Substitutions in a minibinder designed against tRNA-uridine aminocarboxypropyltransferase

The target is a gammaproteobacterial tRNA-uridine aminocarboxypropyltransferase, or possibly one domain of it.

Target sequence: MSRNVCSQCYRPQKTCICEFIQPIDNHIEIGILQHPTEVKQTKGTAIIANLALNRSQIWVGELISELPGLVDWLNDDNPIYLLYPKIDNQSENYQSWSIDDVKVKTPQHIKILILDGTWRKTFKMMQLNPELRALPRIELKPEFESQYKVRKQKDSGSLSTVEAVYELLSQLENDAEKFQPLLDAFNKMQQQQLAFSKKSE

Starting binder sequence: SVEKNERFVEQIQRNIAVLKQLQDPELKRRMIAFMLYRVEKNDLEPQFLRQLIGIFEKLIAETKDPAVKRRLEAVLQELREKLAQ

Predicted starting complex, target first:
């Protein structure tokens, strides 16, 4: 039996998720900086967002200086916001905006950068990359911000990358139905994983 | 446009705020290199170039570390060259 990986989703052909993906013509561009250890994670959800969203890019690495495509992406004319959990650390000086504030202040063509990794790994990315610490930040709604913080600290019962992308885009573009395919693909991937684990023999 | 130039100046000011909090010399070098790259890649109207020149002149005067000062002076030189074109 072949063990080839899919060239699009990078999962084994048996658990390929490409058939779950419905393309979305998003207006607000999503960039994902993915920690290298996340690339092999079959439960990772960043790939769902990257495959579904017409305006998305994904970079793998810890150091922005080693990712010239990301450096260029950060330097174009469009405003960029970082999605990153609030830190109760009075020594950090950063500007943070609610989704509603971003909608009022910002022209149509904004971009959002998301760090994909555990809390420890994304915290290290922030420390290693002063360029990221200088970005203005966008906050999820309070009920989802708590879930996002828990996700970064623990593996279960928390908001995944694709779920955070859904919350951001559905609200920023005022169209939850448009982005529902993100959640549908995520749910189908989870059902597939449950079915596969039942084939333990 | 004026809005894009205003955003650029705000972004540089946020980069400077972060630079002032950094302790690691390598992170300082990378932040300054990042700012230089941004200045090189963007076309700015003269009024904003003059504003940034003033900002970097003040920052350089406040900087004690010679290596950091020299790197900041490279940014200032790029700004002055753009204004003089």
């Amino acid at each position: 039996m072949s063990r080839n990986v899919c060239s699009q989703c990078y999962r084994p052909q048996k658990t390929c998720i490409c058939e779950f993906i419905q393309p979305i013509d998003n207006h607000i561009e999503i960039g994902i900086l993915q920690h290298p250890t996340e690339v092999k994670q079959t439960k990772g959800t960043a790939i769902i967002a990257n495959l579904a969203l017409n305006r998305s890019q994904i970079w793998v690495g810890e150091l922005i200086s080693e990712l010239p495509g990301l450096v260029d992406w950060l330097n174009d004319d469009n405003p960029i916001y970082l999605l990153y959990p609030k830190i109760d650390n009075q020594s950090e000086n950063y500007q943070s905006w609610s989704i509603d504030d971003v909608k009022v202040k910002t022209p149509q063509h904004i971009k959002i950068l998301i760090l994909d990794g555990t809390w420890r790994k994304t915290f290290k990315m922030m420390q290693l990359n002063p360029e990221l610490r200088a970005l203005p930040r966008i906050e999820l709604k309070p009920e989802f911000e708590s879930q996002y913080k828990v996700r970064k600290q623990k593996d279960s019962g928390s908001l995944s990358t694709v779920e955070a992308v859904y919350e951001l885009l559905s609200q920023l573009e005022n169209d939850a139905e448009k982005f529902q395919p993100l959640l549908d693909a995520f749910n189908k991937m989870q059902q597939q994983q449950l079915a596969f684990s039942k084939k333990s023999e | 446009s004026v809005e894009k130039n205003e955003r650029f100046v705000e972004q540089i000011q946020r980069n400077i705020a972060v630079l002032k909090q950094l302790q690691d010399p390598e992170l300082k070098r990378r932040m300054i290199a990042f700012m230089l790259y941004r200045v090189e890649k963007n076309d700015l109207e003269p009024q904003f170039l003059r504003q940034l020149i003033g900002i970097f002149e003040k920052l350089i005067a406040e900087t004690k570390d010679p290596a950091v000062k020299r790197r900041l002076e490279a940014v200032l030189q790029e700004l002055r060259e753009k204004l003089a074109q």

All structures and binding effects described here are computed, not measured.

The first design places histidine at Phe8, a residue of the binder's first helix with no steady target contact. The substitution is predicted to benefit binding, and this design becomes the reference, the best so far and the basis for further changes. His8 only grazes target Asn75. Elsewhere, binder Arg14 gains packing against target Ala134, while binder Arg38 loses its contacts with Asn75. A smaller, more polar ring may suit this polar edge of the site, although the contacts do not clearly explain the gain.

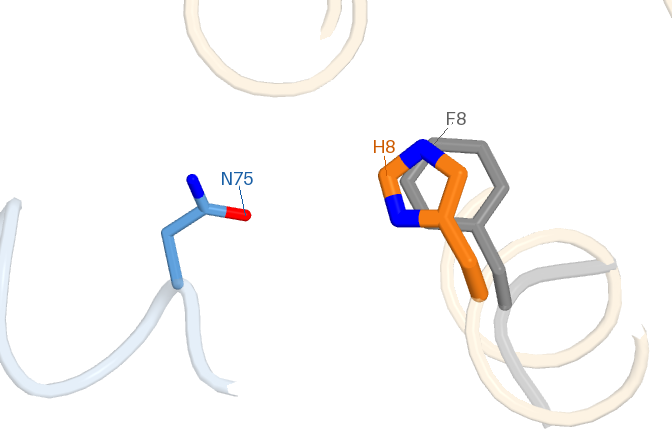
Histidine in place of binder Phe8 beside target Asn75, with the old side chain in gray, the new one in orange and the target in blue. In every panel, a dashed line is a polar contact in that particular model; the description keeps to bonds found in a majority of the models.

The next design has tyrosine in place of Phe34, which lies in the binder's second helix against target Val71, Leu74 and Glu131. Placed in the reference, tyrosine shifts predicted binding favorably and is carried forward. It still packs against Glu131 and adds a hydrogen bond to target Asn75. Binder Arg38 regains its hold on Asn75, binder Asn42 loses its bond to that residue, and binder Gln11 bonds to the backbone of target Ala134. With so much rearrangement, the gain cannot be assigned to the new hydroxyl bond alone.

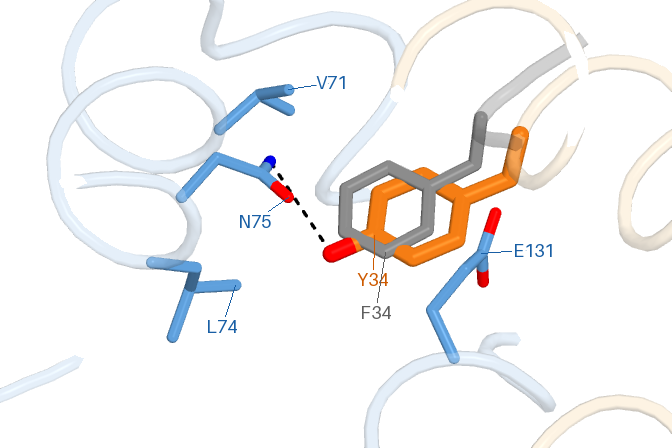
Tyrosine in place of binder Phe34, with target Val71, Leu74, Asn75 and Glu131.

Alanine is then tested in place of Glu6, a first-helix residue that makes no lasting contact with the target. The swap is expected to leave an about equally good binder, and the reference stands. Alanine makes no contact either, suggesting that the interface has little use for this side chain.

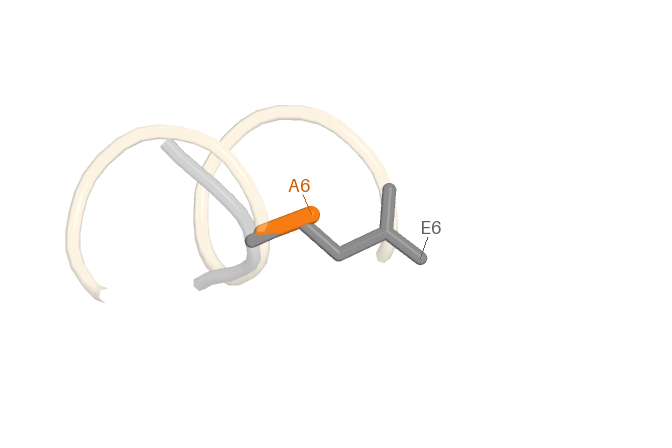
Alanine in place of binder Glu6, with no target residue near enough to draw.

Further along the first helix, glutamine replaces Arg14. The arginine hydrogen bonds to target Gln95 and the Ala134 backbone, and packs against both residues and Pro136. According to the prediction, this variant binds far worse than the reference. Gln14 only brushes Gln95 and Ala134, the binder shifts on the target, and binder Gln11 loses its bond to Ala134. Glutamine can donate hydrogen bonds, but probably lacks the reach and the broad, charged tip needed to engage both partners.

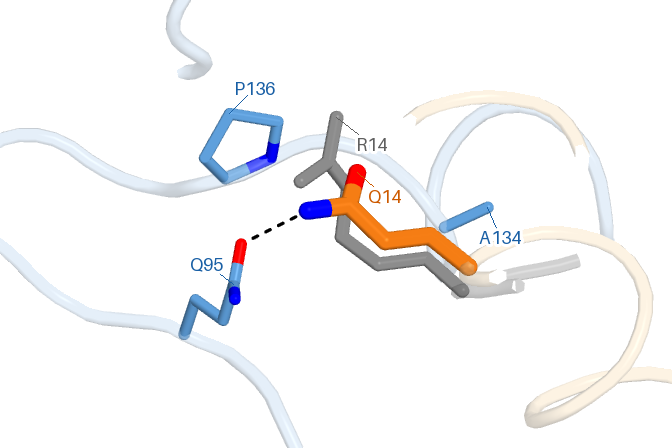
Glutamine in place of binder Arg14, with target Gln95, Ala134 and Pro136.

Another design puts phenylalanine in place of Arg14, the same link to target Gln95, Ala134 and Pro136. The modelled result is a large loss for binding. No reliable placement on the target emerges, so new contacts cannot be described. The ring offers packing surface but no hydrogen bond donor, and together with the glutamine result this suggests that the position needs both length and polarity.

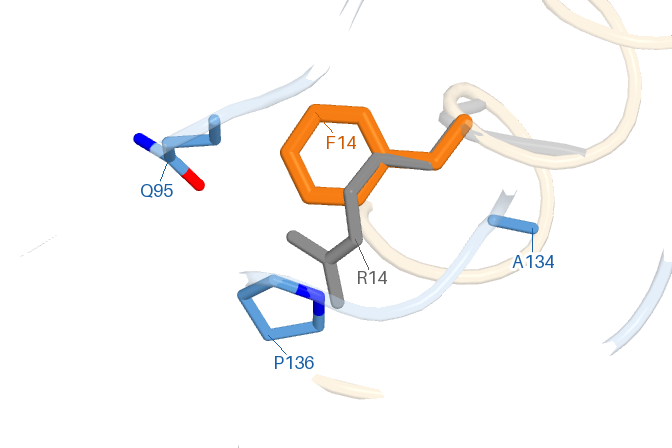
Phenylalanine in place of binder Arg14, with target Gln95, Ala134 and Pro136.

In the second helix, serine takes the place of Arg30, which forms a salt bridge with target Glu131 and hydrogen bonds to Asn129 and the Leu128 backbone. The substitution is predicted to harm binding and is not kept. Ser30 hydrogen bonds to Glu131, and neighboring binder Met31 gains packing on that residue. A short, neutral side chain apparently cannot replace the charge pairing and the wider bonding of arginine.

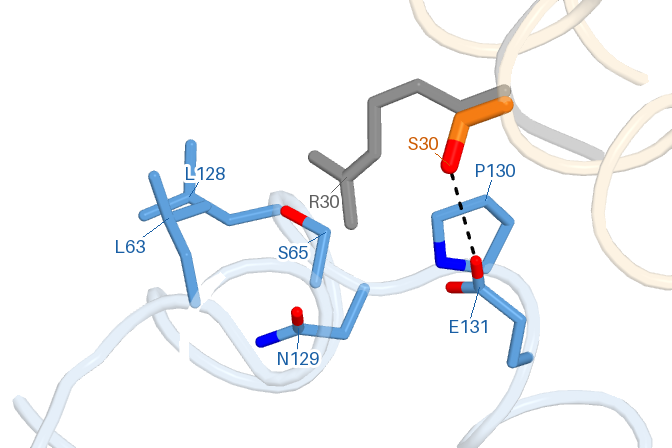
Serine in place of binder Arg30, with target residues including Leu128, Asn129 and Glu131.

The following design has lysine in place of Arg7, a first-helix residue that bonds to the backbone of target Asp77 and rests against Pro79. Introduced into the reference, lysine shifts computed binding unfavorably and is dropped. It finds no stable contact, and binder Lys4 loses its salt bridge with Asp77. Since the positive charge is preserved, the loss probably reflects the reach and shape of arginine's flat guanidinium group, which can pack and donate hydrogen bonds at once.

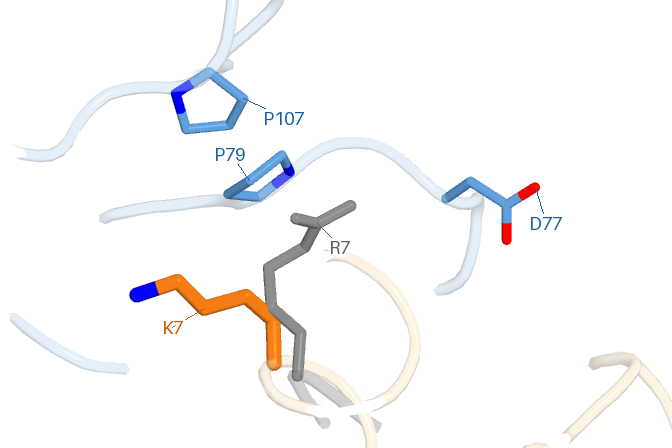
Lysine in place of binder Arg7, with target Asp77, Pro79 and Pro107.

Near the start of the first helix, serine replaces Asn5, which has no steady contact with the target. The swap is expected to yield a stronger binder, and this design becomes the reference. Ser5 does not engage the target either. However, binder His8 gains a hydrogen bond to target Asp77, Tyr34 packs against target Val71, and Arg38 bonds to the backbone of target Leu74, while binder Val18 loses contact with target Arg133. The effect appears indirect, perhaps a small change in how the helix sits.

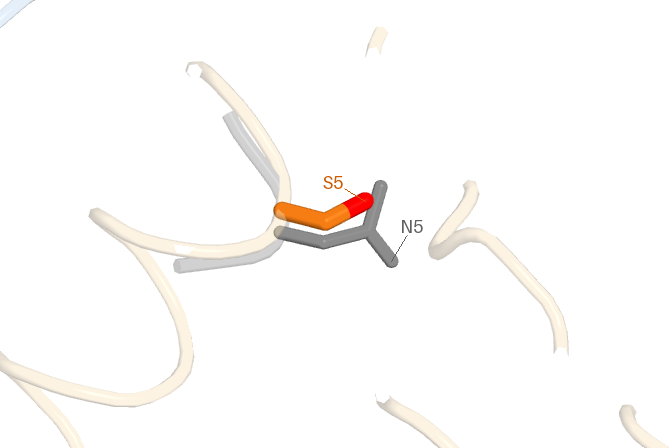
Serine in place of binder Asn5, with no target residue near enough to draw.

Alanine is next placed at Arg30, whose partners remain target Leu128, Asn129 and Glu131. By the prediction, this variant binds far worse than the reference. Ala30 scarcely reaches Glu131, and the hydrogen bonds from binder His8 to target Asp77 and from binder Tyr34 to target Asn75 disappear. New contacts elsewhere, including binder Leu27 against Leu128, do not compensate. Unlike serine, alanine has no polar group to offer Glu131, which may explain the larger loss, although the two are tested in different references.

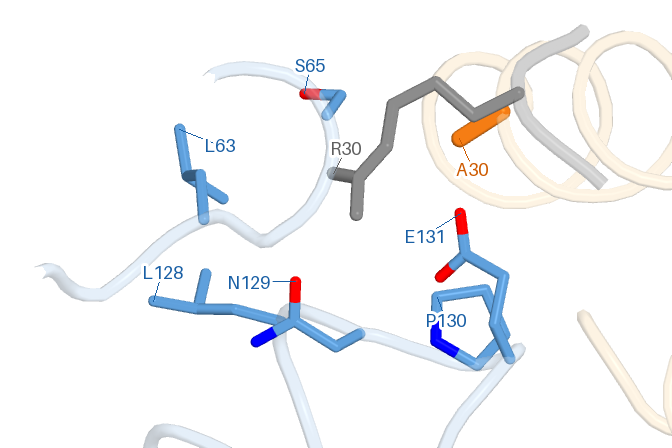
Alanine in place of binder Arg30, with target residues including Leu128, Asn129 and Glu131.

A further design has histidine in place of Tyr34, which packs against target Val71, Asn75 and Glu131 and hydrogen bonds to Asn75. In the model this is a large loss for binding, and the complex has no dependable arrangement. The smaller, more polar ring may cover the partly hydrophobic surface around Val71 too poorly.

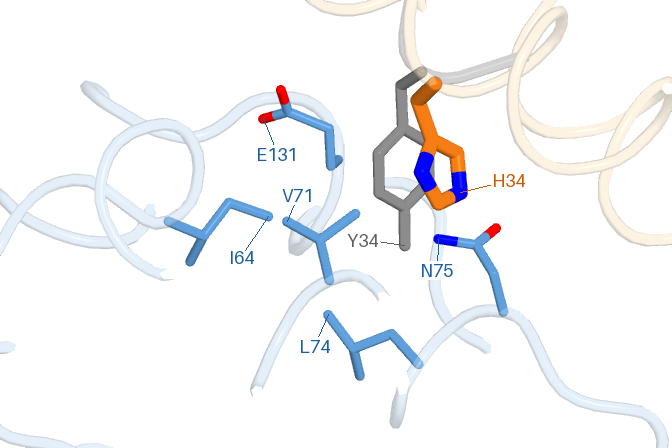
Histidine in place of binder Tyr34, overlaid on the earlier design's pose, with target Ile64, Val71, Leu74, Asn75 and Glu131.

In the loop after the first helix, phenylalanine replaces Leu22, which rests on target Pro130. The substitution is predicted to be very harmful to binding. Phe22 contacts both Pro130 and target Arg133, but binder Val18 trades Pro130 for Arg133, and binder Arg14 loses its hydrogen bond and packing with target Ala134. The bulkier ring probably nudges the first helix away from contacts worth more than those it adds.

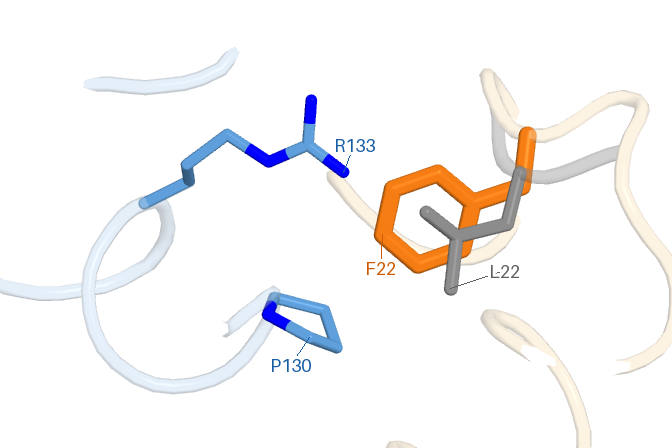
Phenylalanine in place of binder Leu22, with target Pro130 and Arg133.

The next substitution is tryptophan in place of Lys4, which lies against target Asp77 at the start of the first helix. Placed in the reference, it shifts predicted binding sharply for the worse. Trp4 makes only glancing contact with target Asn75, Asp76 and Asp77. Binder His8, Gln11 and Arg38 lose their hydrogen bonds to target Asp77, Ala134 and Leu74, respectively. A large, uncharged ring is likely a poor match for this acidic loop.

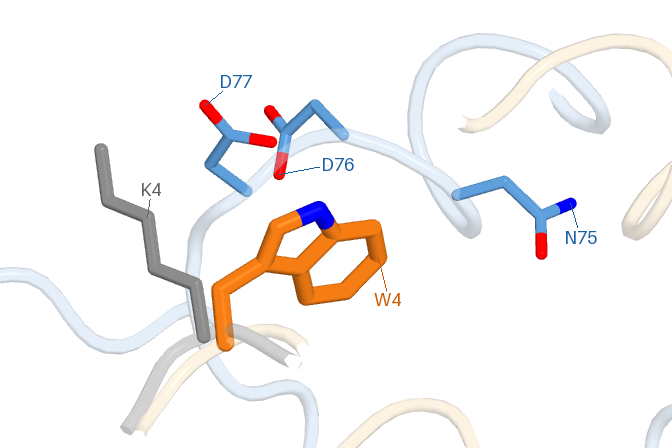
Tryptophan in place of binder Lys4, with target Asn75, Asp76 and Asp77.

Phenylalanine is then restored in place of Tyr34, which touches target Val71 and Glu131 and hydrogen bonds to Asn75. The swap is expected to leave an about equally good binder, so the reference retains tyrosine. Phe34 gives up the hydrogen bond but packs against all three residues and target Leu74. The six-membered ring thus seems to matter more than the hydroxyl, and the earlier advantage of tyrosine may depend on the surrounding sequence.

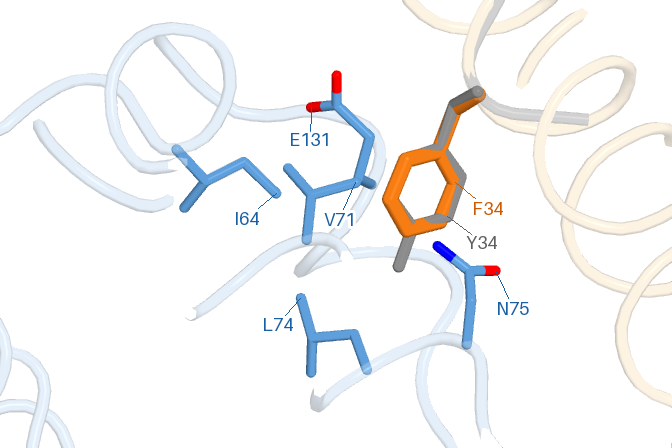
Phenylalanine in place of binder Tyr34, with target Ile64, Val71, Leu74, Asn75 and Glu131.

One helical turn further on, methionine replaces Arg38, which packs against target Asn75 and hydrogen bonds to it and to the Leu74 backbone. According to the prediction, the variant binds about as well as the reference, which stays unchanged. Met38 only skims Asn75, and binder His8 and Asn42 also lose hydrogen bonds. Binder Asn15 and Val18 gain packing on target Ala134 and Arg133, respectively, which may offset the losses. The bonds made by this arginine appear dispensable.

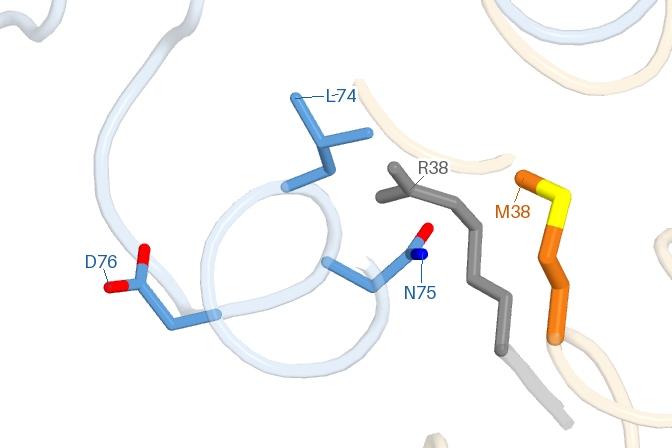
Methionine in place of binder Arg38, with target Leu74, Asn75 and Asp76.

Another design puts asparagine in place of Tyr34, the ring lying against target Val71, Asn75 and Glu131. The computed outcome is a large loss for binding, with no trustworthy bound structure. Asparagine, like histidine, can form hydrogen bonds but has less nonpolar surface than tyrosine or phenylalanine, which supports the inference that this position works mainly through packing.

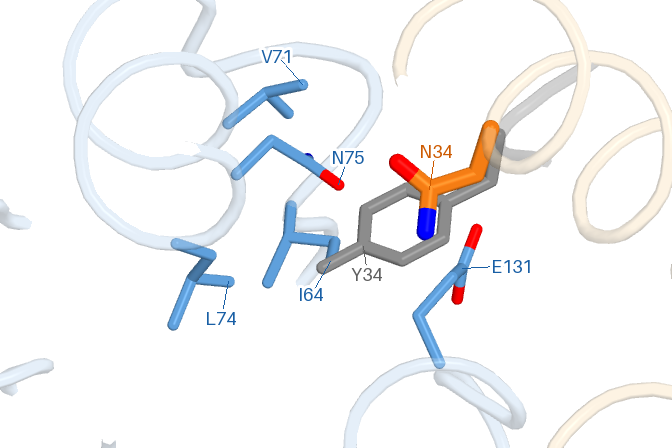
Asparagine in place of binder Tyr34, overlaid on the earlier design's pose, with target Ile64, Val71, Leu74, Asn75 and Glu131.

Leucine is tested in place of Met31, a second-helix residue that packs against target Pro130. The substitution is predicted to harm binding and is not adopted. Leu31 touches both Pro130 and target Glu131, and binder Arg14 and Val18 gain some packing, while binder Asn42 loses its bond to the backbone of target Asn75. These contacts do not readily explain the decline, though branched leucine may fit less comfortably than flexible methionine.

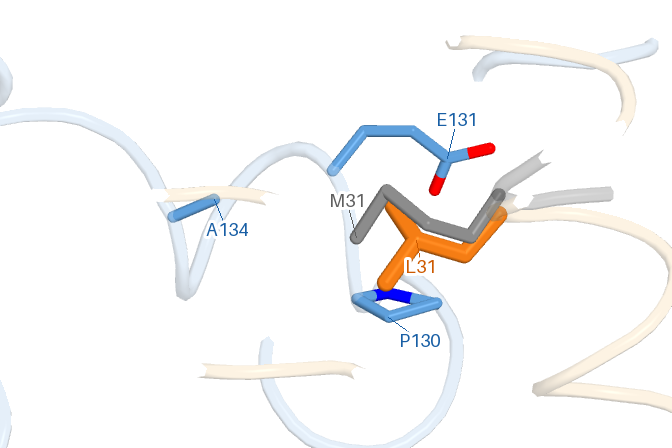
Leucine in place of binder Met31, with target Pro130, Glu131 and Ala134.

The best design overall carries serine in place of Asn5, histidine in place of Phe8 and tyrosine in place of Phe34. It is predicted to bind far better than the starting design, and its interface is modelled with confidence.

Final binder sequence: SVEKSERHVEQIQRNIAVLKQLQDPELKRRMIAYMLYRVEKNDLEPQFLRQLIGIFEKLIAETKDPAVKRRLEAVLQELREKLAQ

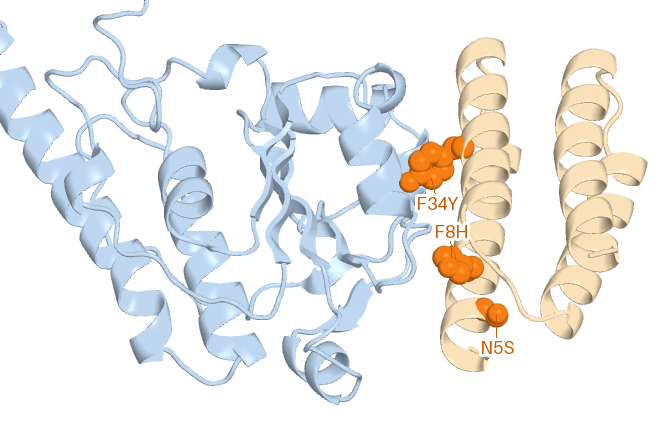
The final complex, with the target in pale blue, the binder in pale orange and the side chains of Ser5, His8 and Tyr34 as orange spheres.

Against this target, the predictions favor arginine at three binder positions: 14, spanning target Gln95, Ala134 and Pro136; 30, pairing with target Glu131 and bonding to Leu128 and Asn129; and 7, meeting target Asp77 and Pro79. Position 34 is best served by tyrosine or phenylalanine against target Val71, Asn75 and Glu131. Binder Val18, Leu22, Leu27 and Met31 form a hydrophobic cluster on target Pro130, with leucine preferred at 22 and methionine at 31, while the other two are untested. Near the target's acidic Asp77 loop, the models favor lysine at 4 and histidine at 8, helped indirectly by serine at 5. Position 6 tolerates alanine and position 38 methionine. The predictions argue against replacing the three key arginines, even with lysine at 7, against smaller polar side chains at 34, and against bulky aromatic rings at 4 or 22.